The target was a YCII-related domain-containing protein from Bacteroidota, and the sequence used may represent a single domain of it. Its binding site was a mostly helical surface that mixed charged, polar and hydrophobic side chains.

Target sequence: MNYYILDYITSDNYLEERVKYRKEHLNHATEYFNEGYLILGGAIDSANEAVLVFKADSDKIVKAFAENDPYVKNGLIKSWLVKKWNVVIGD

The binder was an antibody Fv, numbered here sequentially along each chain rather than by an antibody scheme.

Starting sequences: VH: EVQLVQSGAEVKKPGSSVKVSCKASGGTYFTYADSWVRQAPGQGLEWMGVILSAPRRLNYAQKFQGRVTITADESTSTAYMELSSLRSEDTAVYYCARQIFSDDVDQSYYWGQGTLVTVSS VL: NFMLTQPHSVSESPGKTVTISCTRSSGKITYEAVQWYQQRPGSAPTTVIYENDKRISGVPDRFSGSIDSSSNSASLTISGLKTEDEADYYCQSQDTDLFYLVFGGGTKLTVL

The predicted pose of the binder on its target:
């Protein structure tokens, strides 16, 4: 069981456009939370970046999350990256 | 139809605490935000704080930091707001309001009937 | 945090149209959804408009919501005014990232 960081870089119009997709995005995130994959998610600073933390056996489920995220599919995310997080302190 | 039913009116002395409940019925939804809002006599709506259901997240209005505690019991579909160190200016109607984040509902926003809390001076 | 400013009161005759403004003090009105609530005396608020311009089921078509980016405001418009529309009206927005709600000060609508 590994930890992963999904890093989203938001588009220039993200703050205005996300209103349209917020419910779908939250439902998508909730499905992954219910299955025990998604642990934490939130915006960084003025929402020019968002970070999501996952617990999974591989990065495949994290990439599937991004690829099927309404925010990604509708161009609200300029780029995304999955990184393995070697957690030293925490649960 | 989703309904929010709150506990009954209360009369409290200054310095005591009050705990108001808000029970949801008419559907089970995993993702929602429950806000607590109060209204003093003749005044507008004043937001007190919010709890998001999943993951559980809390935020309190700065004015109530240290005096308000919001909790939820998902097994009974009931949210709670506790306000401590009551003062006469805390006399108000206290409302719960729920936003449901689901495509399955016709309406995403619901209000409880309100709970009058009177703090004797 | 930002503020939402509403006129304290508005009045108009039956059959006419009224518009209640809701101006955001900082950041853009377009960054977050705006809701509108109606509150009659002695009653809990009820939602009439959500997500800027969507009517709650059962709310008449004469109620409409809009956003004006140039004035950084939302508006609730009630056409064909009826005496039953006499109520207090509140706009509400939020900050999704910092996780808080903001209510306007409320507007008392009188139908003369």
């Amino acid at each position: 069981m590994n930890y992963y960081i999904l890093d989203y870089i938001t588009s220039d119009n993200y703050l205005e456009e996300r209103v349209k997709y917020r419910k779908e995005h939250l439902n998508h995130a909730t499905e992954y939370f219910n299955e025990g994959y998604l642990i934490l998610g939130g915006a960084i600073d003025s929402a020019n970046e968002a970070v999501l933390v996952f617990k999974a056996d591989s990065d495949k489920i994290v990439k599937a999350f991004a690829e099927n995220d309404p925010y990604v599919k509708n161009g609200l995310i300029k780029s995304w990256l999955v990184k393995k997080w070697n957690v030293v302190i925490g649960d | 139809e989703v309904q929010l039913v709150q506990s009954g009116a209360e009369v409290k002395k200054p310095g005591s605490s009050v705990k108001v409940s808000c029970k949801a019925s008419g559907g089970t939804y995993f993702t929602y935000a429950d806000s607590w809002v109060r209204q003093a006599p003749g005044q507008g709506l004043e937001w007190m704080g919010v709890i998001l259901s999943a993951p559980r997240r809390l935020n309190y209005a700065q004015k109530f930091q240290g005096r308000v505690t919001i909790t939820a019991d998902e097994s009974t579909s009931t949210a709670y707001m506790e306000l401590s160190s009551l003062r006469s200016e805390d006399t108000a109607v206290y409302y719960c309001a729920r936003q449901i984040f689901s495509d399955d509902v016709d309406q995403s926003y619901y209000w409880g009937q309100g709970t009058l809390v009177t703090v004797s001076s | 945090n930002f503020m939402l400013t509403q006129p304290h009161s508005v009045s108009e005759s039956p059959g006419k149209t009224v518009t209640i403004s809701c101006t955001r003090s900082s950041g853009k009105i377009t960054y977050e959804a705006v809701q509108w609530y109606q509150q009659r005396p002695g009653s809990a608020p009820t939602t009439v408009i959500y997500e800027n311009d969507k009517r709650i089921s059962g709310v008449p078509d004469r109620f409409s919501g809009s956003i004006d980016s140039s004035s950084n405001s939302a508006s609730l418009t009630i056409s064909g005014l009826k005496t039953e529309d006499e109520a207090d009206y509140y706009c509400q927005s939020q900050d999704t990232d910092l996780f808080y709600l903001v209510f306007g000060g409320g507007t008392k609508l009188t139908v003369l």

In the starting model, the light chain faced target L15, E16, R18 and R22 and reached A43 on a strand. The heavy chain covered target K23, L26, T30 and F33. All structures and binding effects described here were computed, and none was measured. Each candidate was built from and compared with the parent sequence, meaning the best design up to that point.

## Candidate 1: light Y31G

Light Y31G was predicted to impair binding severely. The CDR-L1 tyrosine had rested against target L15 and E16, and with glycine the complex could not be modelled reliably. Removing the ring probably took away an important support at this end of the site.

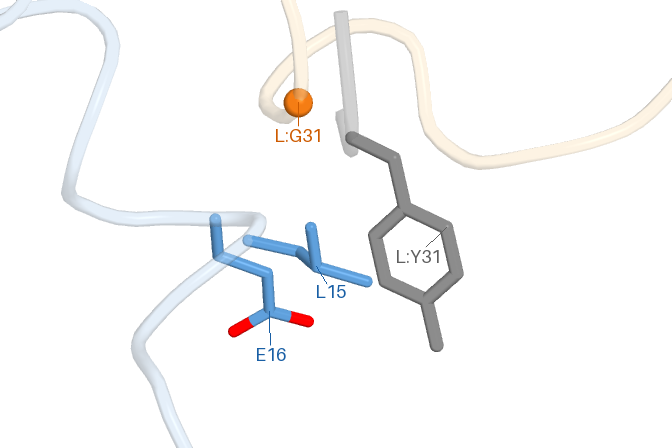
Light Y31G beside target L15 and E16, with the old side chain in gray, the new one in orange and target residues in blue. Each close-up shows one of several predicted models, with close polar atoms joined by dashes; the text follows the consensus of the predictions, so the two can differ.

## Candidate 2: light T30G

Predicted affinity was far lower with light T30G. This CDR-L1 threonine had both hydrogen-bonded to target E16 and packed against it, whereas the glycine variant gave no trustworthy binding geometry. Loss of the hydroxyl and greater loop flexibility were both plausible causes.

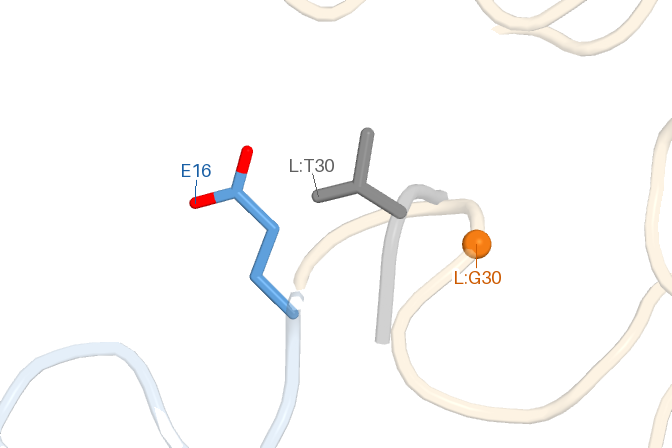
Light T30G with target E16.

## Candidate 3: light K28R

Light K28R left predicted affinity essentially unchanged. Where the CDR-L1 lysine had only grazed target E16, arginine formed a salt bridge. However, light T96 lost its hydrogen bond to target R22, which may have offset the new pairing. The mutation was not kept.

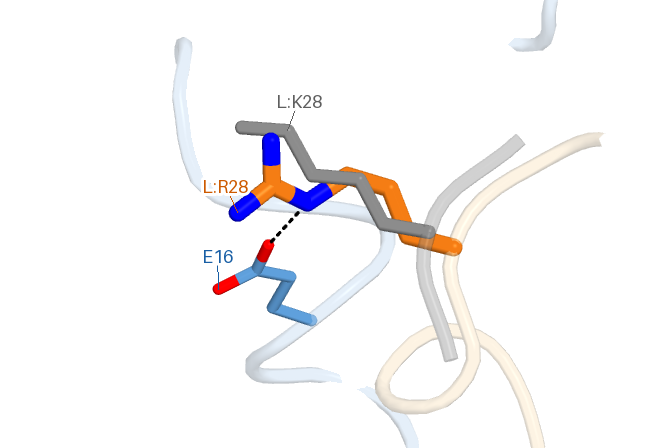
Light K28R next to target E16.

## Candidate 4: heavy P55L

Heavy P55L outperformed the parent sequence in silico and was carried forward. Both proline and leucine at this CDR-H2 position lay against target F33. With leucine, heavy T31 also gained packing against target L26, and heavy F101 gained a backbone hydrogen bond to target N27. The larger, more flexible hydrophobic residue may have let the neighbouring loops settle closer to the helix.

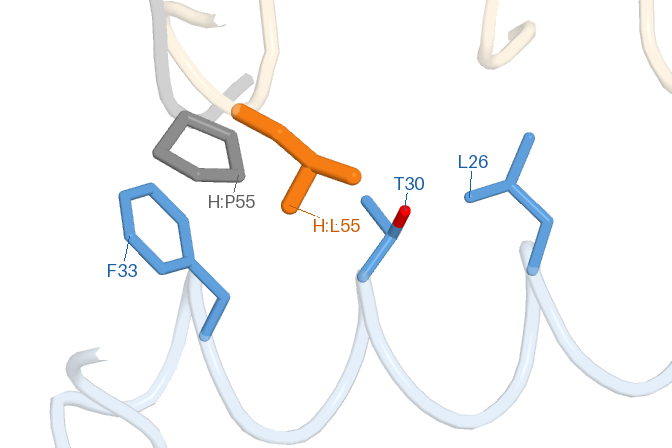
Heavy P55L among target L26, T30 and F33.

## Candidate 5: light D97Y

Light D97Y brought a predicted loss. Tyrosine preserved this CDR-L3 position's contact with target A43 but gave up the salt bridge to target R18. Nearby contacts shifted in both directions: light E32 gained a salt bridge to target R22, for example, while light T96 lost its hydrogen bond to that residue. The gains apparently did not make up for the missing charge pair.

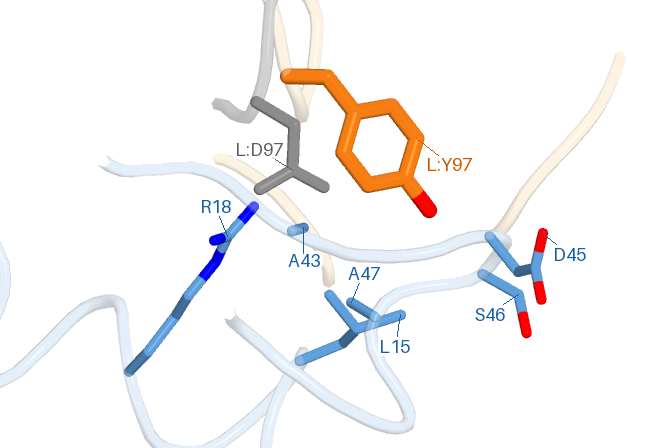
Light D97Y with target residues including L15, R18, A43 and A47.

## Candidate 6: heavy L55T/light E51R

The pair heavy L55T/light E51R underperformed by a wide margin in silico. In the parent sequence, heavy L55 had contacted target F33, and light E51 in CDR-L2 had formed a salt bridge with target K23. The variant could not be placed on the target with confidence. Reduced hydrophobic surface and repulsion between arginine and lysine were both possible causes, but neither mutation was tested alone.

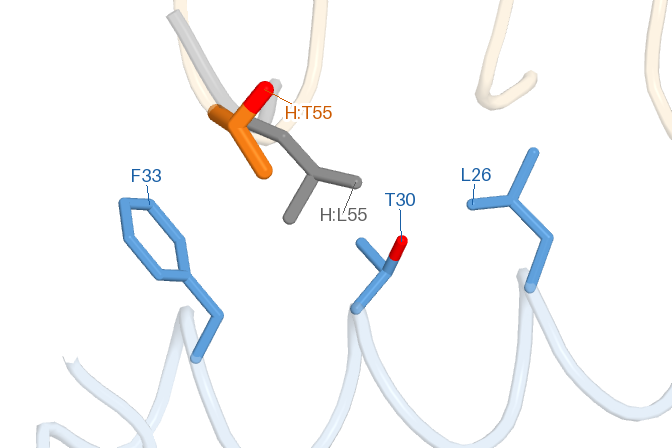
Heavy L55T, laid onto the parent sequence's pose, with target L26, T30 and F33.

## Candidate 7: light Y31M

A large predicted loss followed light Y31M. The tyrosine's packing against target L15 and E16 gave way to an unreliable model, as it had with glycine. This suggested that a flexible hydrophobic chain could not stand in for the flat phenolic ring.

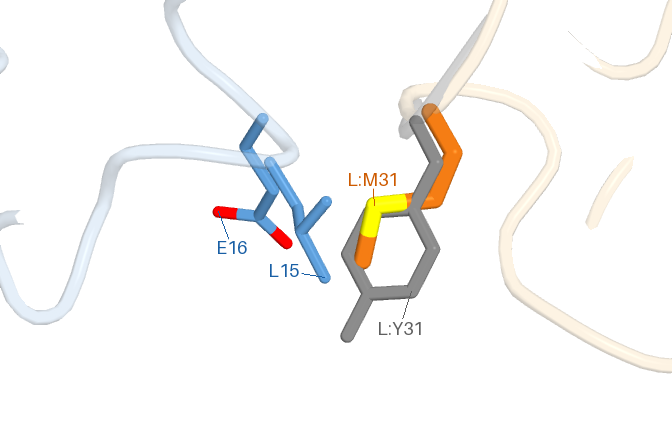
Light Y31M alongside target L15 and E16.

## Candidate 8: heavy F30K

Heavy F30K was predicted to improve binding and joined the parent sequence. By this stage the CDR-H1 phenylalanine had no consistent target contact. Lysine only brushed target T30 and E31, and heavy T31 lost its packing against target L26. A positive charge near target E31 may have helped, although such faint contacts did not fully explain the gain.

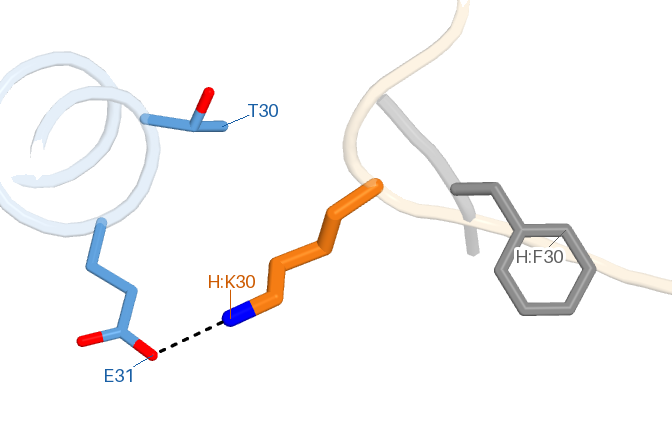
Heavy F30K near target T30 and E31.

## Candidate 9: light Y31R/T96V

With light Y31R/T96V, predicted affinity was much lower. Arginine kept the packing against target L15 but not E16, while valine stayed against target R22 without threonine's hydrogen bond. Light D97 also lost contact with target A43. The result fitted the earlier losses on replacing light Y31, though the effects of the two mutations could not be separated.

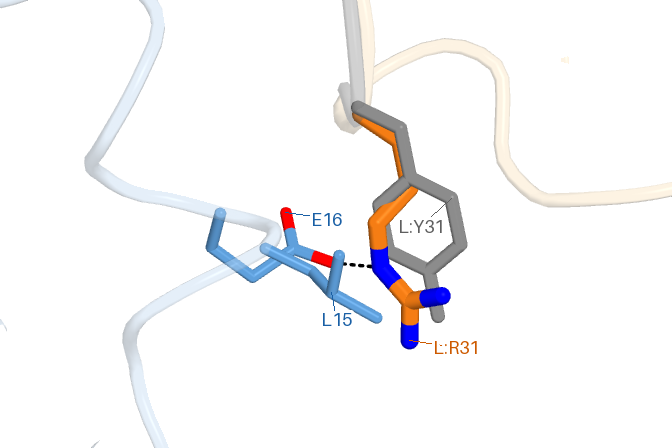
Light Y31R with target L15 and E16.

## Candidate 10: heavy Q107A

Heavy Q107A performed about as well as the parent sequence in silico and was not adopted. The CDR-H3 glutamine had made no persistent contact, and alanine came only marginally within reach of target K23. Neither side chain appeared to contribute much.

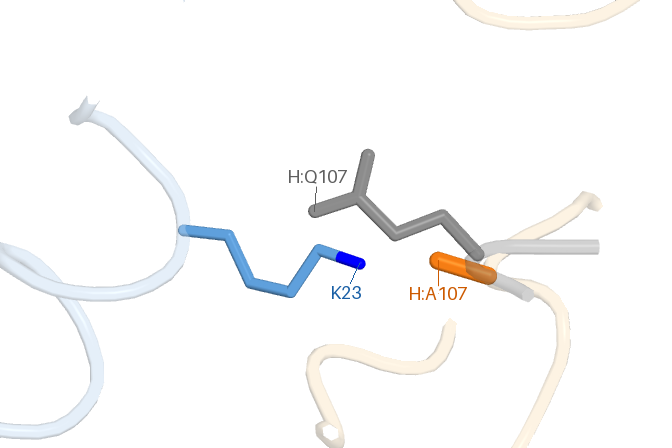
Heavy Q107A beside target K23.

## Candidate 11: heavy T31Y

Heavy T31Y was predicted to impair binding greatly. The CDR-H1 threonine had hydrogen-bonded to target N27 and T30, whereas tyrosine merely leaned on them. Target K23 also lost both its packing with heavy F101 and its salt bridge with heavy D103. The bulky ring probably disrupted a close polar fit and disturbed CDR-H3 in turn.

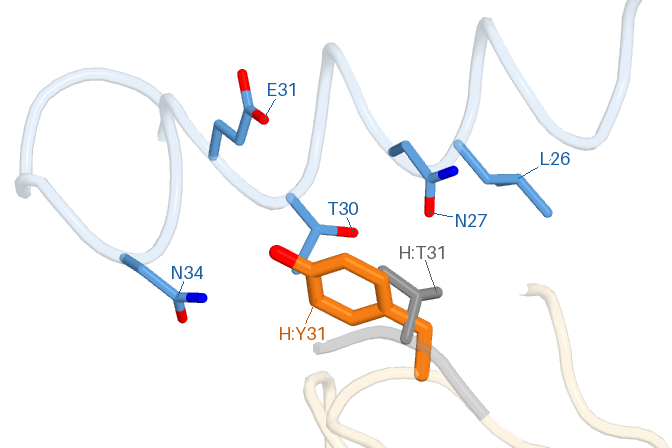
Heavy T31Y among target L26, N27, T30, E31 and N34.

## Candidate 12: heavy K30N

Heavy K30N made no appreciable difference to predicted binding, so lysine stayed. Asparagine retained a glancing contact with target T30 and none with target E31. A positive charge therefore seemed dispensable, and the earlier gain may have come from replacing a poorly engaged phenylalanine with a polar residue.

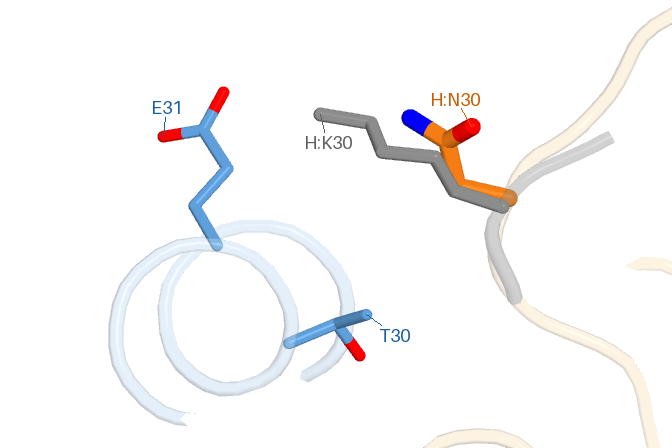
Heavy K30N with target T30 and E31.

## Candidate 13: heavy D103W

Predicted affinity fell sharply with heavy D103W. The CDR-H3 aspartate's salt bridge to target K23 was replaced by a faint contact between tryptophan and target N27. Heavy T31 gained packing against target T30, but heavy L55 lost its own, and heavy F101 came away from target K23. Both the missing charge and the added bulk probably contributed.

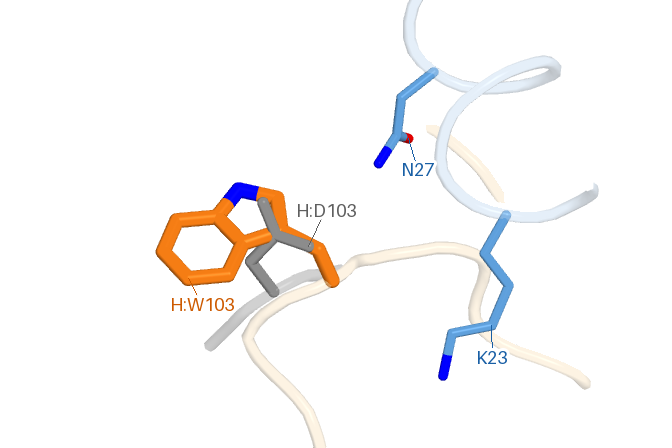
Heavy D103W near target K23 and N27.

## Candidate 14: light D97K

Light D97K underperformed in silico. Aspartate had paired with target R18 and touched target A43, while lysine found no stable partner. Light T96 also lost its hydrogen bond and packing with target R22. Together with the tyrosine variant, this pointed to a preference for an acidic residue facing target R18.

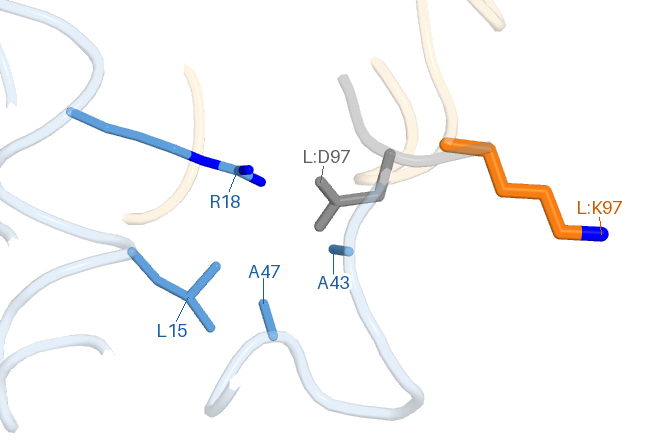
Light D97K with target L15, R18, A43 and A47.

## Candidate 15: heavy T31I

Heavy T31I gave lower predicted affinity. Isoleucine exchanged the hydrogen bonds to target N27 and T30 for packing against target L26 and T30. Heavy L55 lost contact with target T30, and heavy F101 with target K23 and N27. Because isoleucine shares threonine's branching but lacks its hydroxyl, the result suggested, as tyrosine had, that a small hydrogen-bonding side chain suited this position.

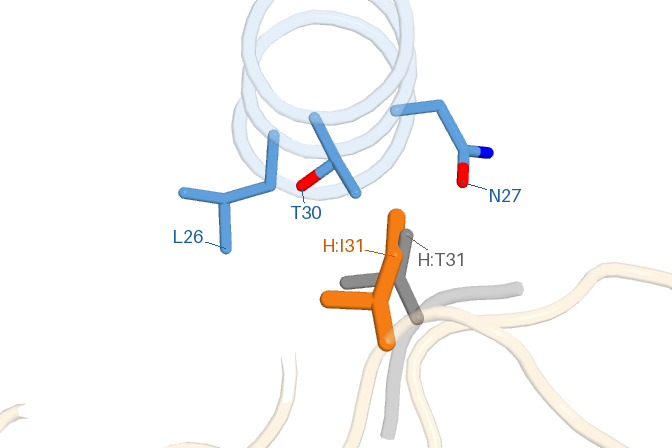
Heavy T31I beside target L26, N27 and T30.

## Candidate 16: light T96F

Light T96F produced a predicted gain and was retained. Phenylalanine in CDR-L3 gave up the hydrogen bond to target R22 but still lay against that residue and extended to target L26. A salt bridge between light K28 and target E16, present in the parent sequence's model, also disappeared. An aromatic ring can pack against both arginine and leucine, and that broader coverage probably outweighed the polar losses.

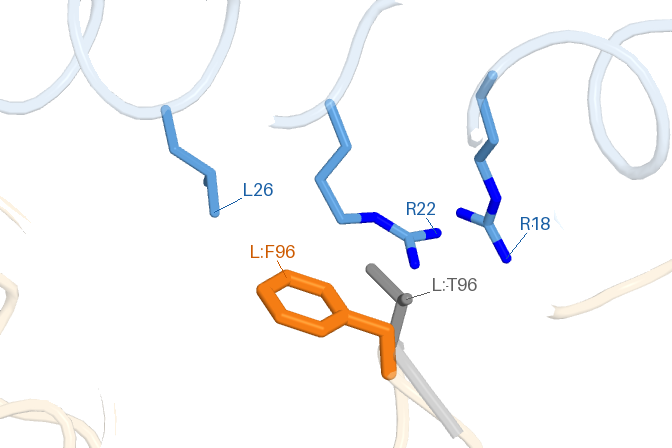
Light T96F among target R18, R22 and L26.

## Candidate 17: light A33E/L101Y

Predicted affinity was higher with light A33E/L101Y, and both mutations entered the parent sequence. In CDR-L1, glutamate packed against target V19, which alanine had scarcely reached. Neither leucine nor tyrosine at light position 101 in CDR-L3 held a target contact, and heavy F101 lost its packing with target R22. Better coverage of target V19 was a plausible explanation, but an indirect effect of the tyrosine could not be excluded.

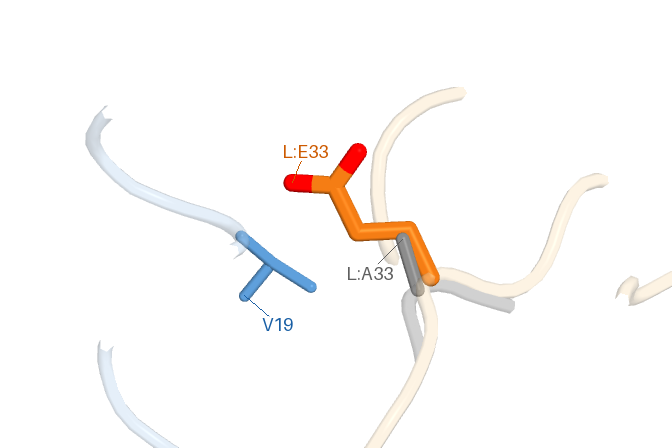
Light A33E next to target V19.

## Candidate 18: light E33Y

Light E33Y was roughly neutral in silico, and glutamate was kept. Tyrosine likewise sat against target V19, while heavy K30 gained packing with target N27 and light T30 lost packing with target E16. The similar showing of two such different residues suggested that reaching target V19 mattered more than charge.

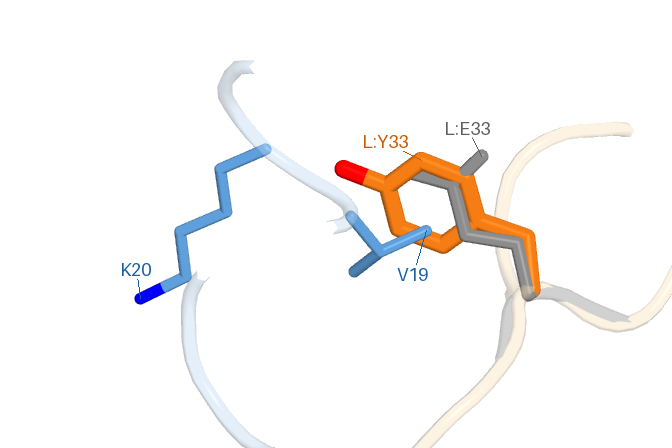
Light E33Y with target V19 and K20.

## The best design and what the target favored

Candidate 17 was the best design overall. It carried heavy F30K/P55L and light A33E/T96F/L101Y, and it far outperformed the starting design in silico.

Final sequences: VH: EVQLVQSGAEVKKPGSSVKVSCKASGGTYKTYADSWVRQAPGQGLEWMGVILSALRRLNYAQKFQGRVTITADESTSTAYMELSSLRSEDTAVYYCARQIFSDDVDQSYYWGQGTLVTVSS VL: NFMLTQPHSVSESPGKTVTISCTRSSGKITYEEVQWYQQRPGSAPTTVIYENDKRISGVPDRFSGSIDSSSNSASLTISGLKTEDEADYYCQSQDFDLFYYVFGGGTKLTVL

Its interface was modelled with confidence. Salt bridges linked light D97 to target R18, light E32 to target R22, both light E51 and heavy D103 to target K23, and heavy K30 to target E31.

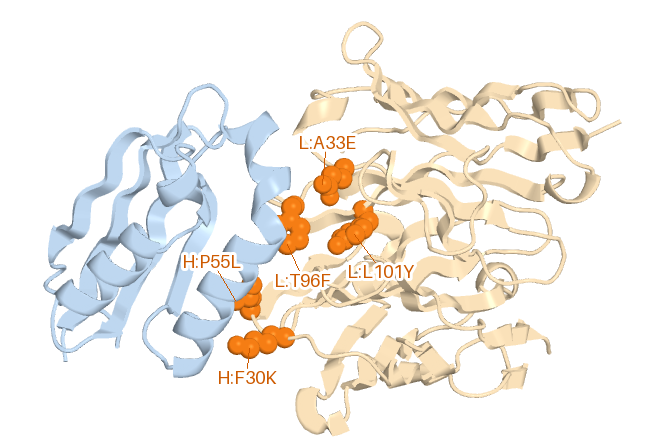
The whole final complex, with the target in pale blue, the binder in pale orange and side chains that differ from the start as orange spheres.

The predictions favored acidic side chains opposite the target's basic residues, most clearly at light 97 and heavy 103. Around these charge pairs they favored nonpolar packing, with leucine at heavy 55 against target A29, T30 and F33, and phenylalanine at light 96 across target R22 and L26. Heavy F101 also covered target K23 and L26 but was never varied. Toward the ends of the site, the preferred residues were light T30 and Y31 at target L15 and E16, and the small, hydrogen-bonding heavy T31 at target N27 and T30.

There was more latitude at light 28 and heavy 107, at heavy 30, where either polar replacement served, and at light 33, where glutamate and tyrosine both reached target V19. The predictions argued against replacing light Y31, stripping the side chain from light T30, putting larger hydrophobic residues at heavy 31, and trading the acidic partners of target R18 and K23 for aromatic or positively charged side chains.